Researcher: The target is an SseB protein N-terminal domain-containing protein from Streptomyces, and its site spans helix, strand and loop residues. Both chains are numbered sequentially, without an antibody scheme.

Target: MSRLPDQPAPSAPWGPEVLEAVRATPAPLYAVALPDTAGHGWNISLLDGGGEVRDAFTATDLEEADRGLQQRGYLSMAAAMGRGWERLTPNRHESRHGTPVFRDPGEPL

Starting nanobody: EVQVVESGGGLVQPGGSLRLSCAASGFTFTNTYQLMAWYRQAPGNQHERVAIISDEGNPLYRDSVKGRFTISRDNAKNTGYLQMNSLKSEDTAVYYCATIFIDKDNDGNVEFYWGQGTQVTVSS

Here is the predicted structure of the unmutated complex.
């Protein structure tokens, strides 16, 4: 309980840039990539329109992150359009990336 | 009324080639991204995406088909293609074309239209 106001498990606190991107996305979900504490990869969080974490995993790079989303039944705009993830922190030292995410249309019926 | 029709399936030996075609028609969507994709399903398995290509021509492949399959599209004819080379028995499946419209507006609407499928059988 000591972390409830500032650090909801298992998500990281979201800055205003991430929350603005989530609200502005035309997709039902948004993926954000934060550098991991070891500095060798990314923590991937899949957010709904309210900023709530629906899934999370790790990846060594953003291409592996897209494969991880696809394995979970999702498709990012970055992968689908071949445009790469958007850098969300142009005015910060911390590198954060994001992309809109859709349910993969070919999920089993 | 959107229509999606696949063709080009058949029976081939391992190492052979097939070219699938997907003709899409009957849509008037505006302000959308339009993607074309190939999915496949073998008996007893889940559907899996094989390849997808954006309206700008950027392809994305399943790892197991990279280097063997090539997706392409002709936007003027609303037709997509899947060139399948070096075919293996595990490629045996019904292949489905899909055309996918993703609304650029903030409602997140995605519309998905399947074809009826074309059988690909790789057997010695």
């Amino acid at each position: 309980m000591s972390r409830l106001p500032d650090q909801p498990a298992p998500s990281a606190p979201w800055g205003p840039e991430v929350l603005e991107a989530v609200r502005a996305t035309p997709a039902p979900l948004y993926a954000v990539a934060l550098p991991d504490t070891a500095g060798h990869g990314w923590n991937i969080s899949l957010l709904d329109g309210g900023g709530e974490v629906r899934d999370a995993f790790t990846a060594t790079d953003l291409e592996e992150a897209d494969r991880g989303l696809q394995q979970r039944g999702y498709l990012s705009m970055a992968a689908a359009m071949g445009r790469g993830w958007e850098r969300l922190t142009p005015n910060r030292h911390e590198s954060r990336h994001g992309t809109p995410v859709f349910r993969d249309p070919g999920e089993p019926l | 009324e959107v229509q999606v029709v696949e063709s080009g399936g058949g029976l081939v030996q391992p190492g052979g080639s097939l070219r699938l075609s997907c003709a899409a028609s009957g849509f008037t969507f505006t302000n959308t991204y339009q993607l074309m994709a190939w999915y496949r399903q073998a008996p007893g398995n889940q559907h899996e995406r094989v390849a997808i290509i954006s309206d700008e021509g950027n392809p994305l492949y399943r790892d197991s088909v990279k280097g063997r399959f090539t997706i392409s599209r002709d936007n003027a004819k609303n037709t997509g293609y899947l060139q399948m080379n070096s075919l293996k028995s595990e490629d045996t499946a019904v292949y489905y074309c899909a055309t996918i419209f993703i609304d650029k507006d903030n409602d997140g609407n995605v519309e998905f239209y399947w074809g009826q499928g074309t059988q690909v059988t790789v057997s010695s």

Modeller: The complexes are modelled, so every structure and outcome is a prediction rather than a measurement. The site offers hydrophobic surface at target M77, M81, F102 and P105, with charges at R83 and D104.

Researcher: Binder D107 in CDR3 only grazes target P26, and N109 has no stable contact. What does D107L/N109D do?

Modeller: Predicted affinity rises, making this the current lead. L107 lies against target T25, A27 and P100 and forms a backbone hydrogen bond with P26, while D109 stays free. The leucine's added packing probably helps, though neither mutation is isolated.

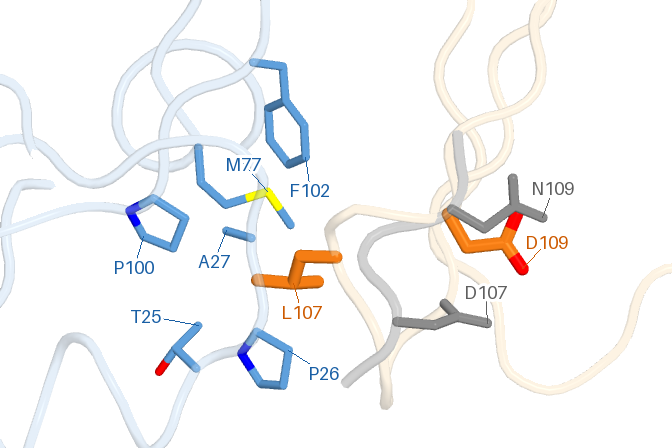
D107L/N109D near target T25, P26, A27 and P100, with old side chains gray, new ones orange and target residues blue. Each close-up shows one of several predicted models, with close polar atoms joined by dashes; some don't hold up in repeat predictions, and the text doesn't count them.

Researcher: And E56W/L107I? That changes the new leucine and CDR2's E56, which forms a salt bridge with target R83.

Modeller: Predicted affinity falls, and the binder cannot be placed reliably. Losing the charge pair may be responsible, but isoleucine's different shape could contribute.

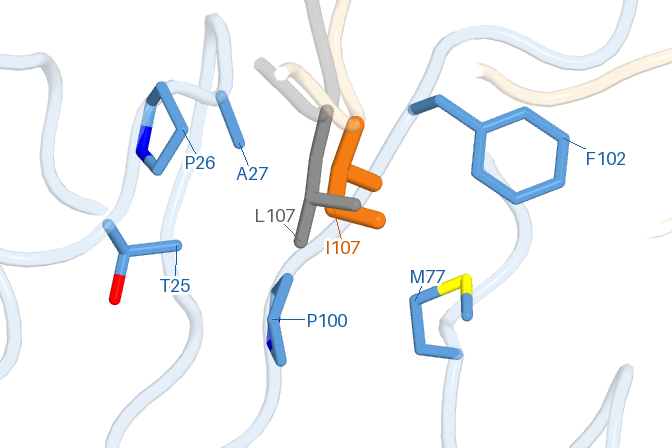
L107I beside target T25, P26, A27 and P100.

Researcher: In CDR2, D55 brushes target M81 and L60 rests on target A79. What about D55E/L60D?

Modeller: Predicted affinity is about level, so neither mutation is kept. E55 has no lasting partner, and D60 only skims target Q70 and A79. New contacts elsewhere, including binder I52 with target L75, may offset the lost packing.

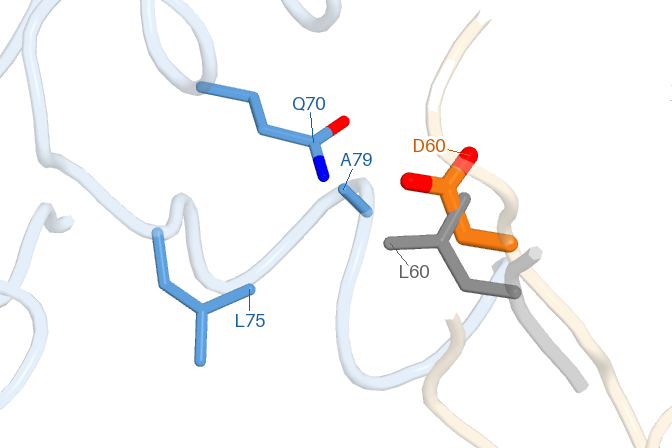
L60D near target Q70, L75 and A79.

Researcher: S54, also in CDR2, sits against target M81. How does S54M fare?

Modeller: There is a steep fall in predicted affinity, and no dependable binding geometry emerges. Methionine probably needs more room than the serine's spot allows.

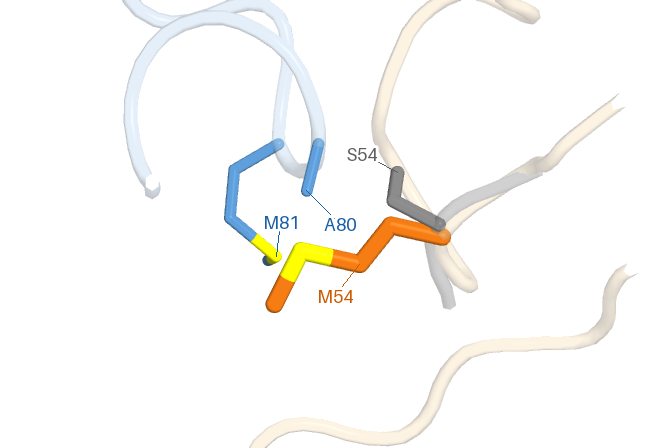
S54M overlaid on the earlier pose, beside target A80 and M81.

Researcher: E56F/F112I changes the partner of target R83 and a CDR3 ring lying on target P105. What follows?

Modeller: This candidate's predicted affinity falls. Its placement is uncertain, and the cause could be the missing charge, the loss of a flat ring against proline, or both.

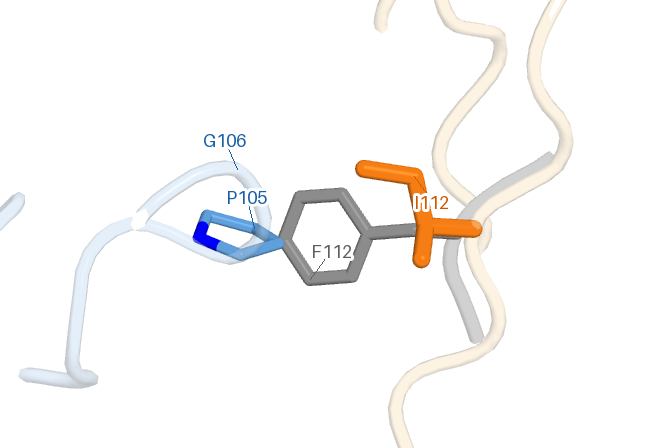
F112I beside target P105 and G106.

Researcher: Binder N58 touches target M81 and G82, while L60 touches target A79. What happens with N58G/L60I?

Modeller: Predicted affinity falls sharply, with no trustworthy pose to inspect. Glycine removes a contacting side chain and may loosen CDR2, but its effect cannot be separated from the isoleucine's.

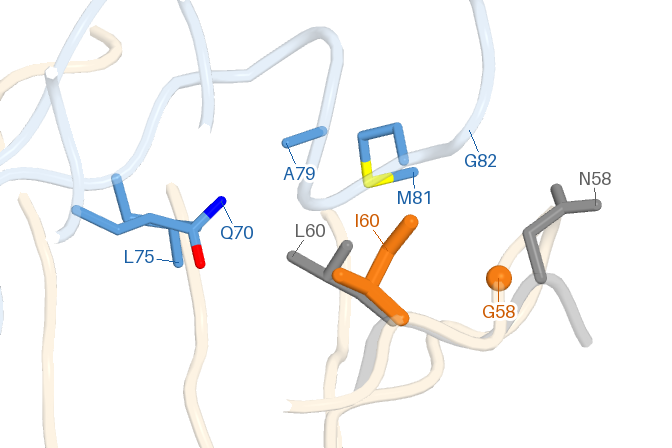
N58G/L60I overlaid on the earlier pose, near target A79, M81 and G82.

Researcher: What of L35V/G108L? CDR1's L35 meets target A80 and M81, and CDR3's G108 shares a backbone hydrogen bond with target P26.

Modeller: Predicted affinity falls a long way, and the complex is poorly defined. Branching next to the backbone may make valine fit badly, or leucine may disturb a loop conformation that glycine permits.

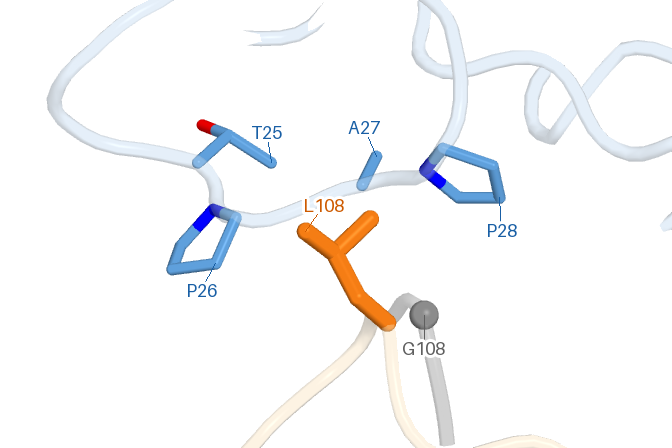
G108L overlaid on the earlier pose, alongside target T25, P26, A27 and P28.

Researcher: What does E56W do alone, replacing the glutamate that pairs with target R83?

Modeller: It makes predicted affinity fall, even with binder L107 intact. The new contacts are unclear, but a bulky neutral ring seems a poor substitute for a carboxylate facing arginine.

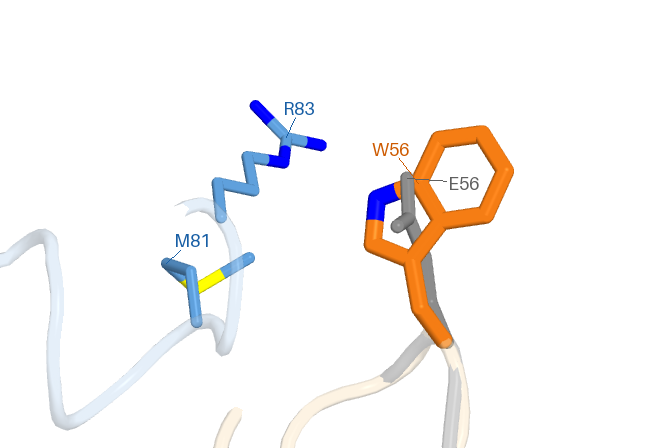
E56W overlaid on the earlier pose, near target M81 and R83.

Researcher: CDR1's Y33 leans on target M77 and M81. How about Y33F?

Modeller: Predicted affinity hardly moves, and the current lead keeps its tyrosine. Phenylalanine touches the same methionines, suggesting that the hydroxyl contributes little.

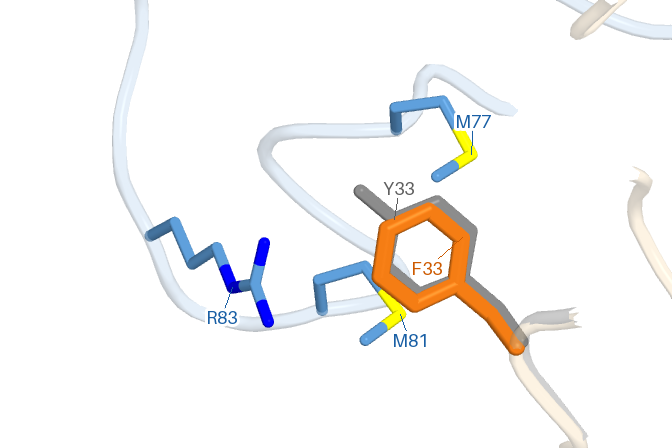
Y33F near target M77, M81 and R83.

Researcher: S54F/N106M alters the serine against target M81 and a CDR3 asparagine in glancing contact with target P26. What is the result?

Modeller: Predicted affinity falls heavily, and the binder finds no convincing position. Crowding at binder position 54 would fit both this candidate and S54M, although N106M may share the blame.

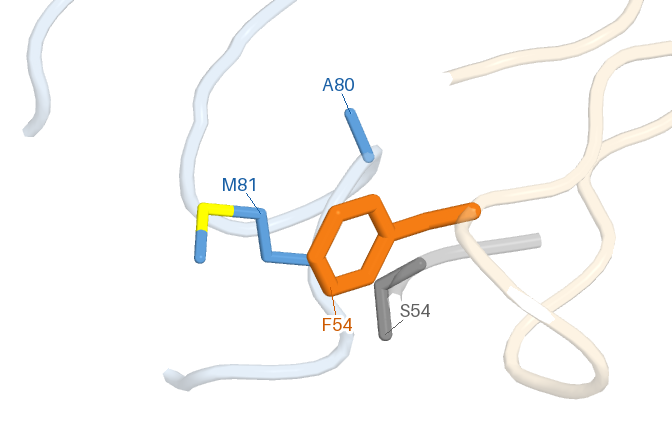
S54F beside target A80 and M81.

Researcher: And Y33W, at the ring that meets target M77 and M81?

Modeller: Predicted affinity rises, so W33 joins L107 and D109 in the current lead. It touches the same methionines, whose flexible, sulfur-bearing side chains may suit a broader ring. The pose also shifts: binder L35 leaves target A80 and M81 for F102, and binder E56 gains contact with M81.

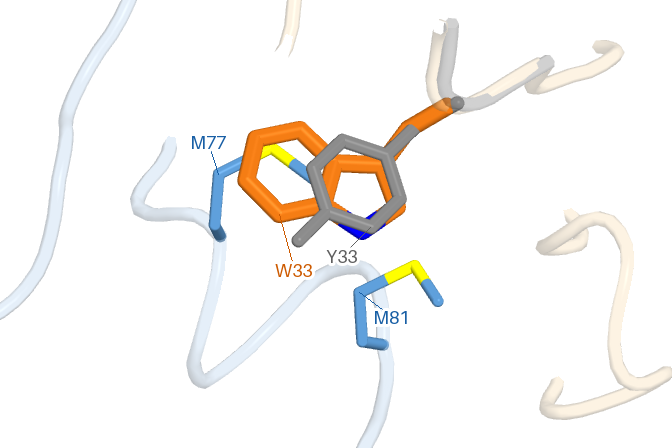
Y33W beside target M77 and M81.

Researcher: Binder E56 now contacts target M81 as well as R83, and D109 just reaches target S2. What does E56I/D109S give?

Modeller: A fall in predicted affinity. I56 retains the M81 contact but loses the salt bridge, while S109 brushes target L4 and P5. The lost charge is the likeliest cause, consistent with the tryptophan and phenylalanine candidates at position 56.

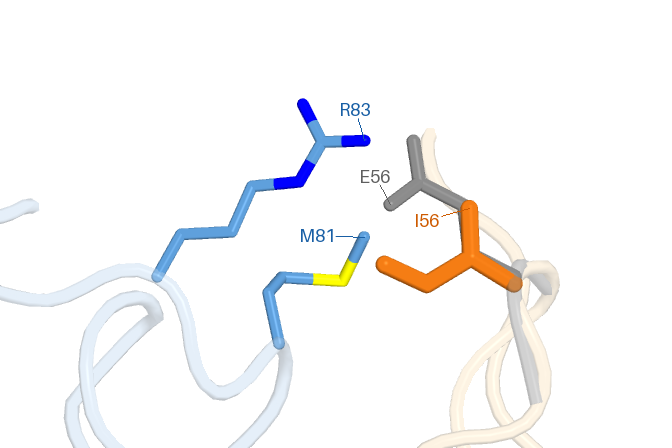
E56I near target M81 and R83.

Researcher: In CDR3, V110 sits on target F102 and E111 skims target R3. How does V110H/E111L compare?

Modeller: Predicted affinity falls far below the current lead's. No reliable contacts can be read, but histidine may be too polar or bulky for the valine's place, and the lost glutamate could also matter.

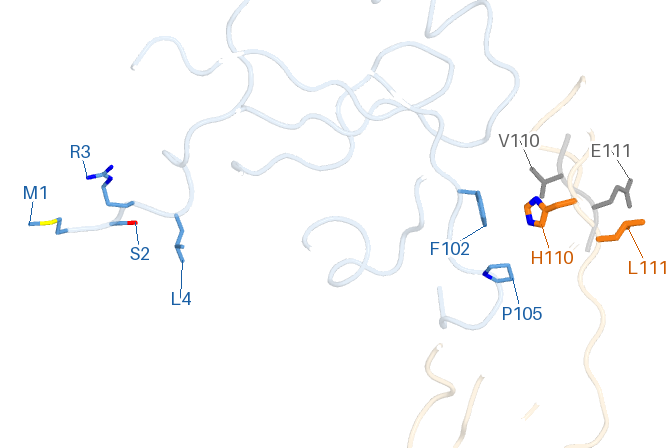
V110H/E111L near target R3, F102 and P105.

Researcher: And V110Q/E111F, at those same neighbours of target F102 and R3?

Modeller: Predicted affinity falls. Q110 still meets F102 and F111 has no consistent partner, while the pose shifts and binder W114 loses target P13. A polar residue may suit F102 less well than valine, though both candidates also change E111.

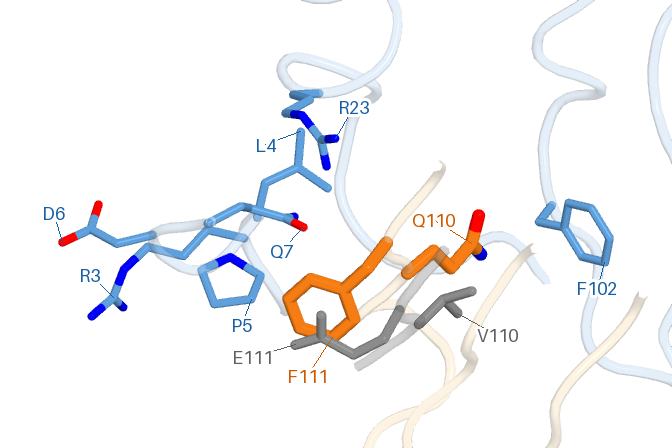
V110Q/E111F near target R3, L4, P5 and F102.

Researcher: CDR2's P59 makes no persistent contact with the target. What about P59A?

Modeller: Predicted affinity rises, and the mutation enters the current lead. Alanine has no stable contact either, but the pose shifts and neighbouring N58 gains hydrogen bonds to the backbone of target A79 and A80. Removing proline's constraint may let the loop settle there.

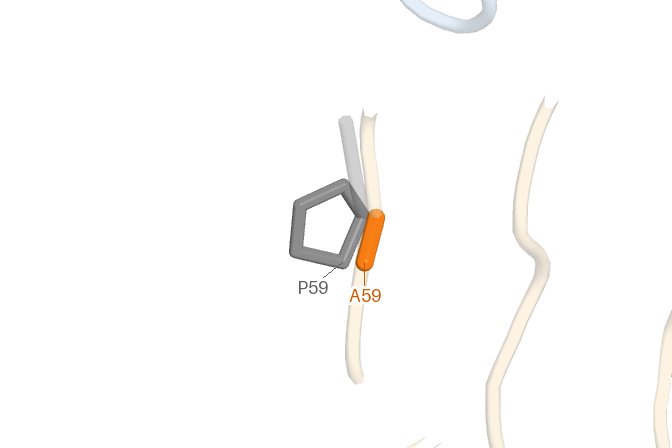
P59A, with no target residue close enough to be drawn.

Researcher: Binder L35 now rests against target F102. What does L35I do?

Modeller: Predicted affinity falls steeply. I35 still touches F102, but the binder moves and its L107 loses target L29 and Y30. Isoleucine, like valine, branches next to the backbone, so that shape may disturb how the whole interface sits.

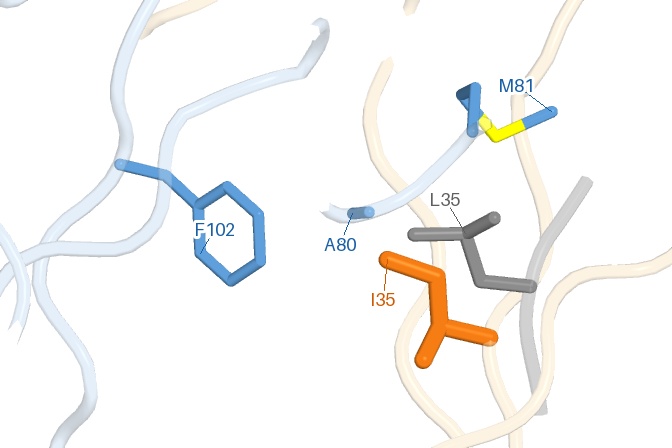
L35I near target A80, M81 and F102.

Researcher: Which candidate comes out best overall?

Modeller: The one carrying Y33W/P59A/D107L/N109D. Its predicted affinity is far above the starting nanobody's, with moderate confidence in the modelled interface.

Its sequence is: EVQVVESGGGLVQPGGSLRLSCAASGFTFTNTWQLMAWYRQAPGNQHERVAIISDEGNALYRDSVKGRFTISRDNAKNTGYLQMNSLKSEDTAVYYCATIFIDKDNLGDVEFYWGQGTQVTVSS

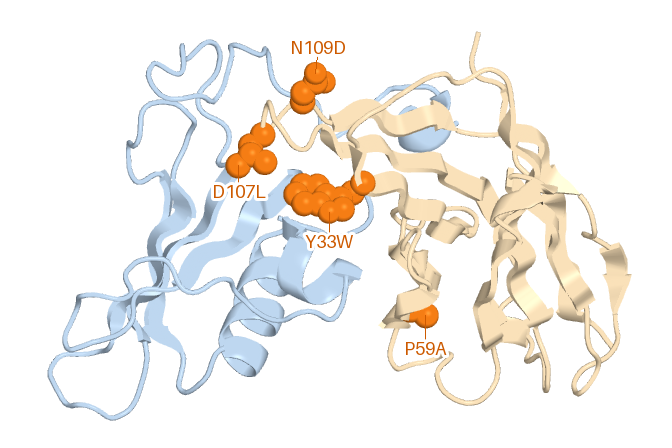
The final complex, with the target pale blue, the binder pale orange and side chains that differ from the start as orange spheres.

Researcher: What does this target want from a binder?

Modeller: The predictions favor broad hydrophobic contact. Binder position 33 suits an aromatic ring, preferably tryptophan, against target M77, M81 and P100. Leucine at 107, introduced together with D109, covers target L29, Y30 and P100. Binder L35, I102, V110 and F112 gather around target F102.

They also favor polar anchors: binder E56 pairing with target R83, and N58 bonding to the target backbone, apparently helped by alanine at 59. In the framework, Y39 and R49 engage target D104 and R62 pairs with target E107, though no mutation tests them.

The clearest things to avoid are bulk at binder position 54, hydrophobic replacements for E56, and branching next to the backbone at 35. Polar residues at 110 also look unfavorable, but that evidence comes only from paired mutations.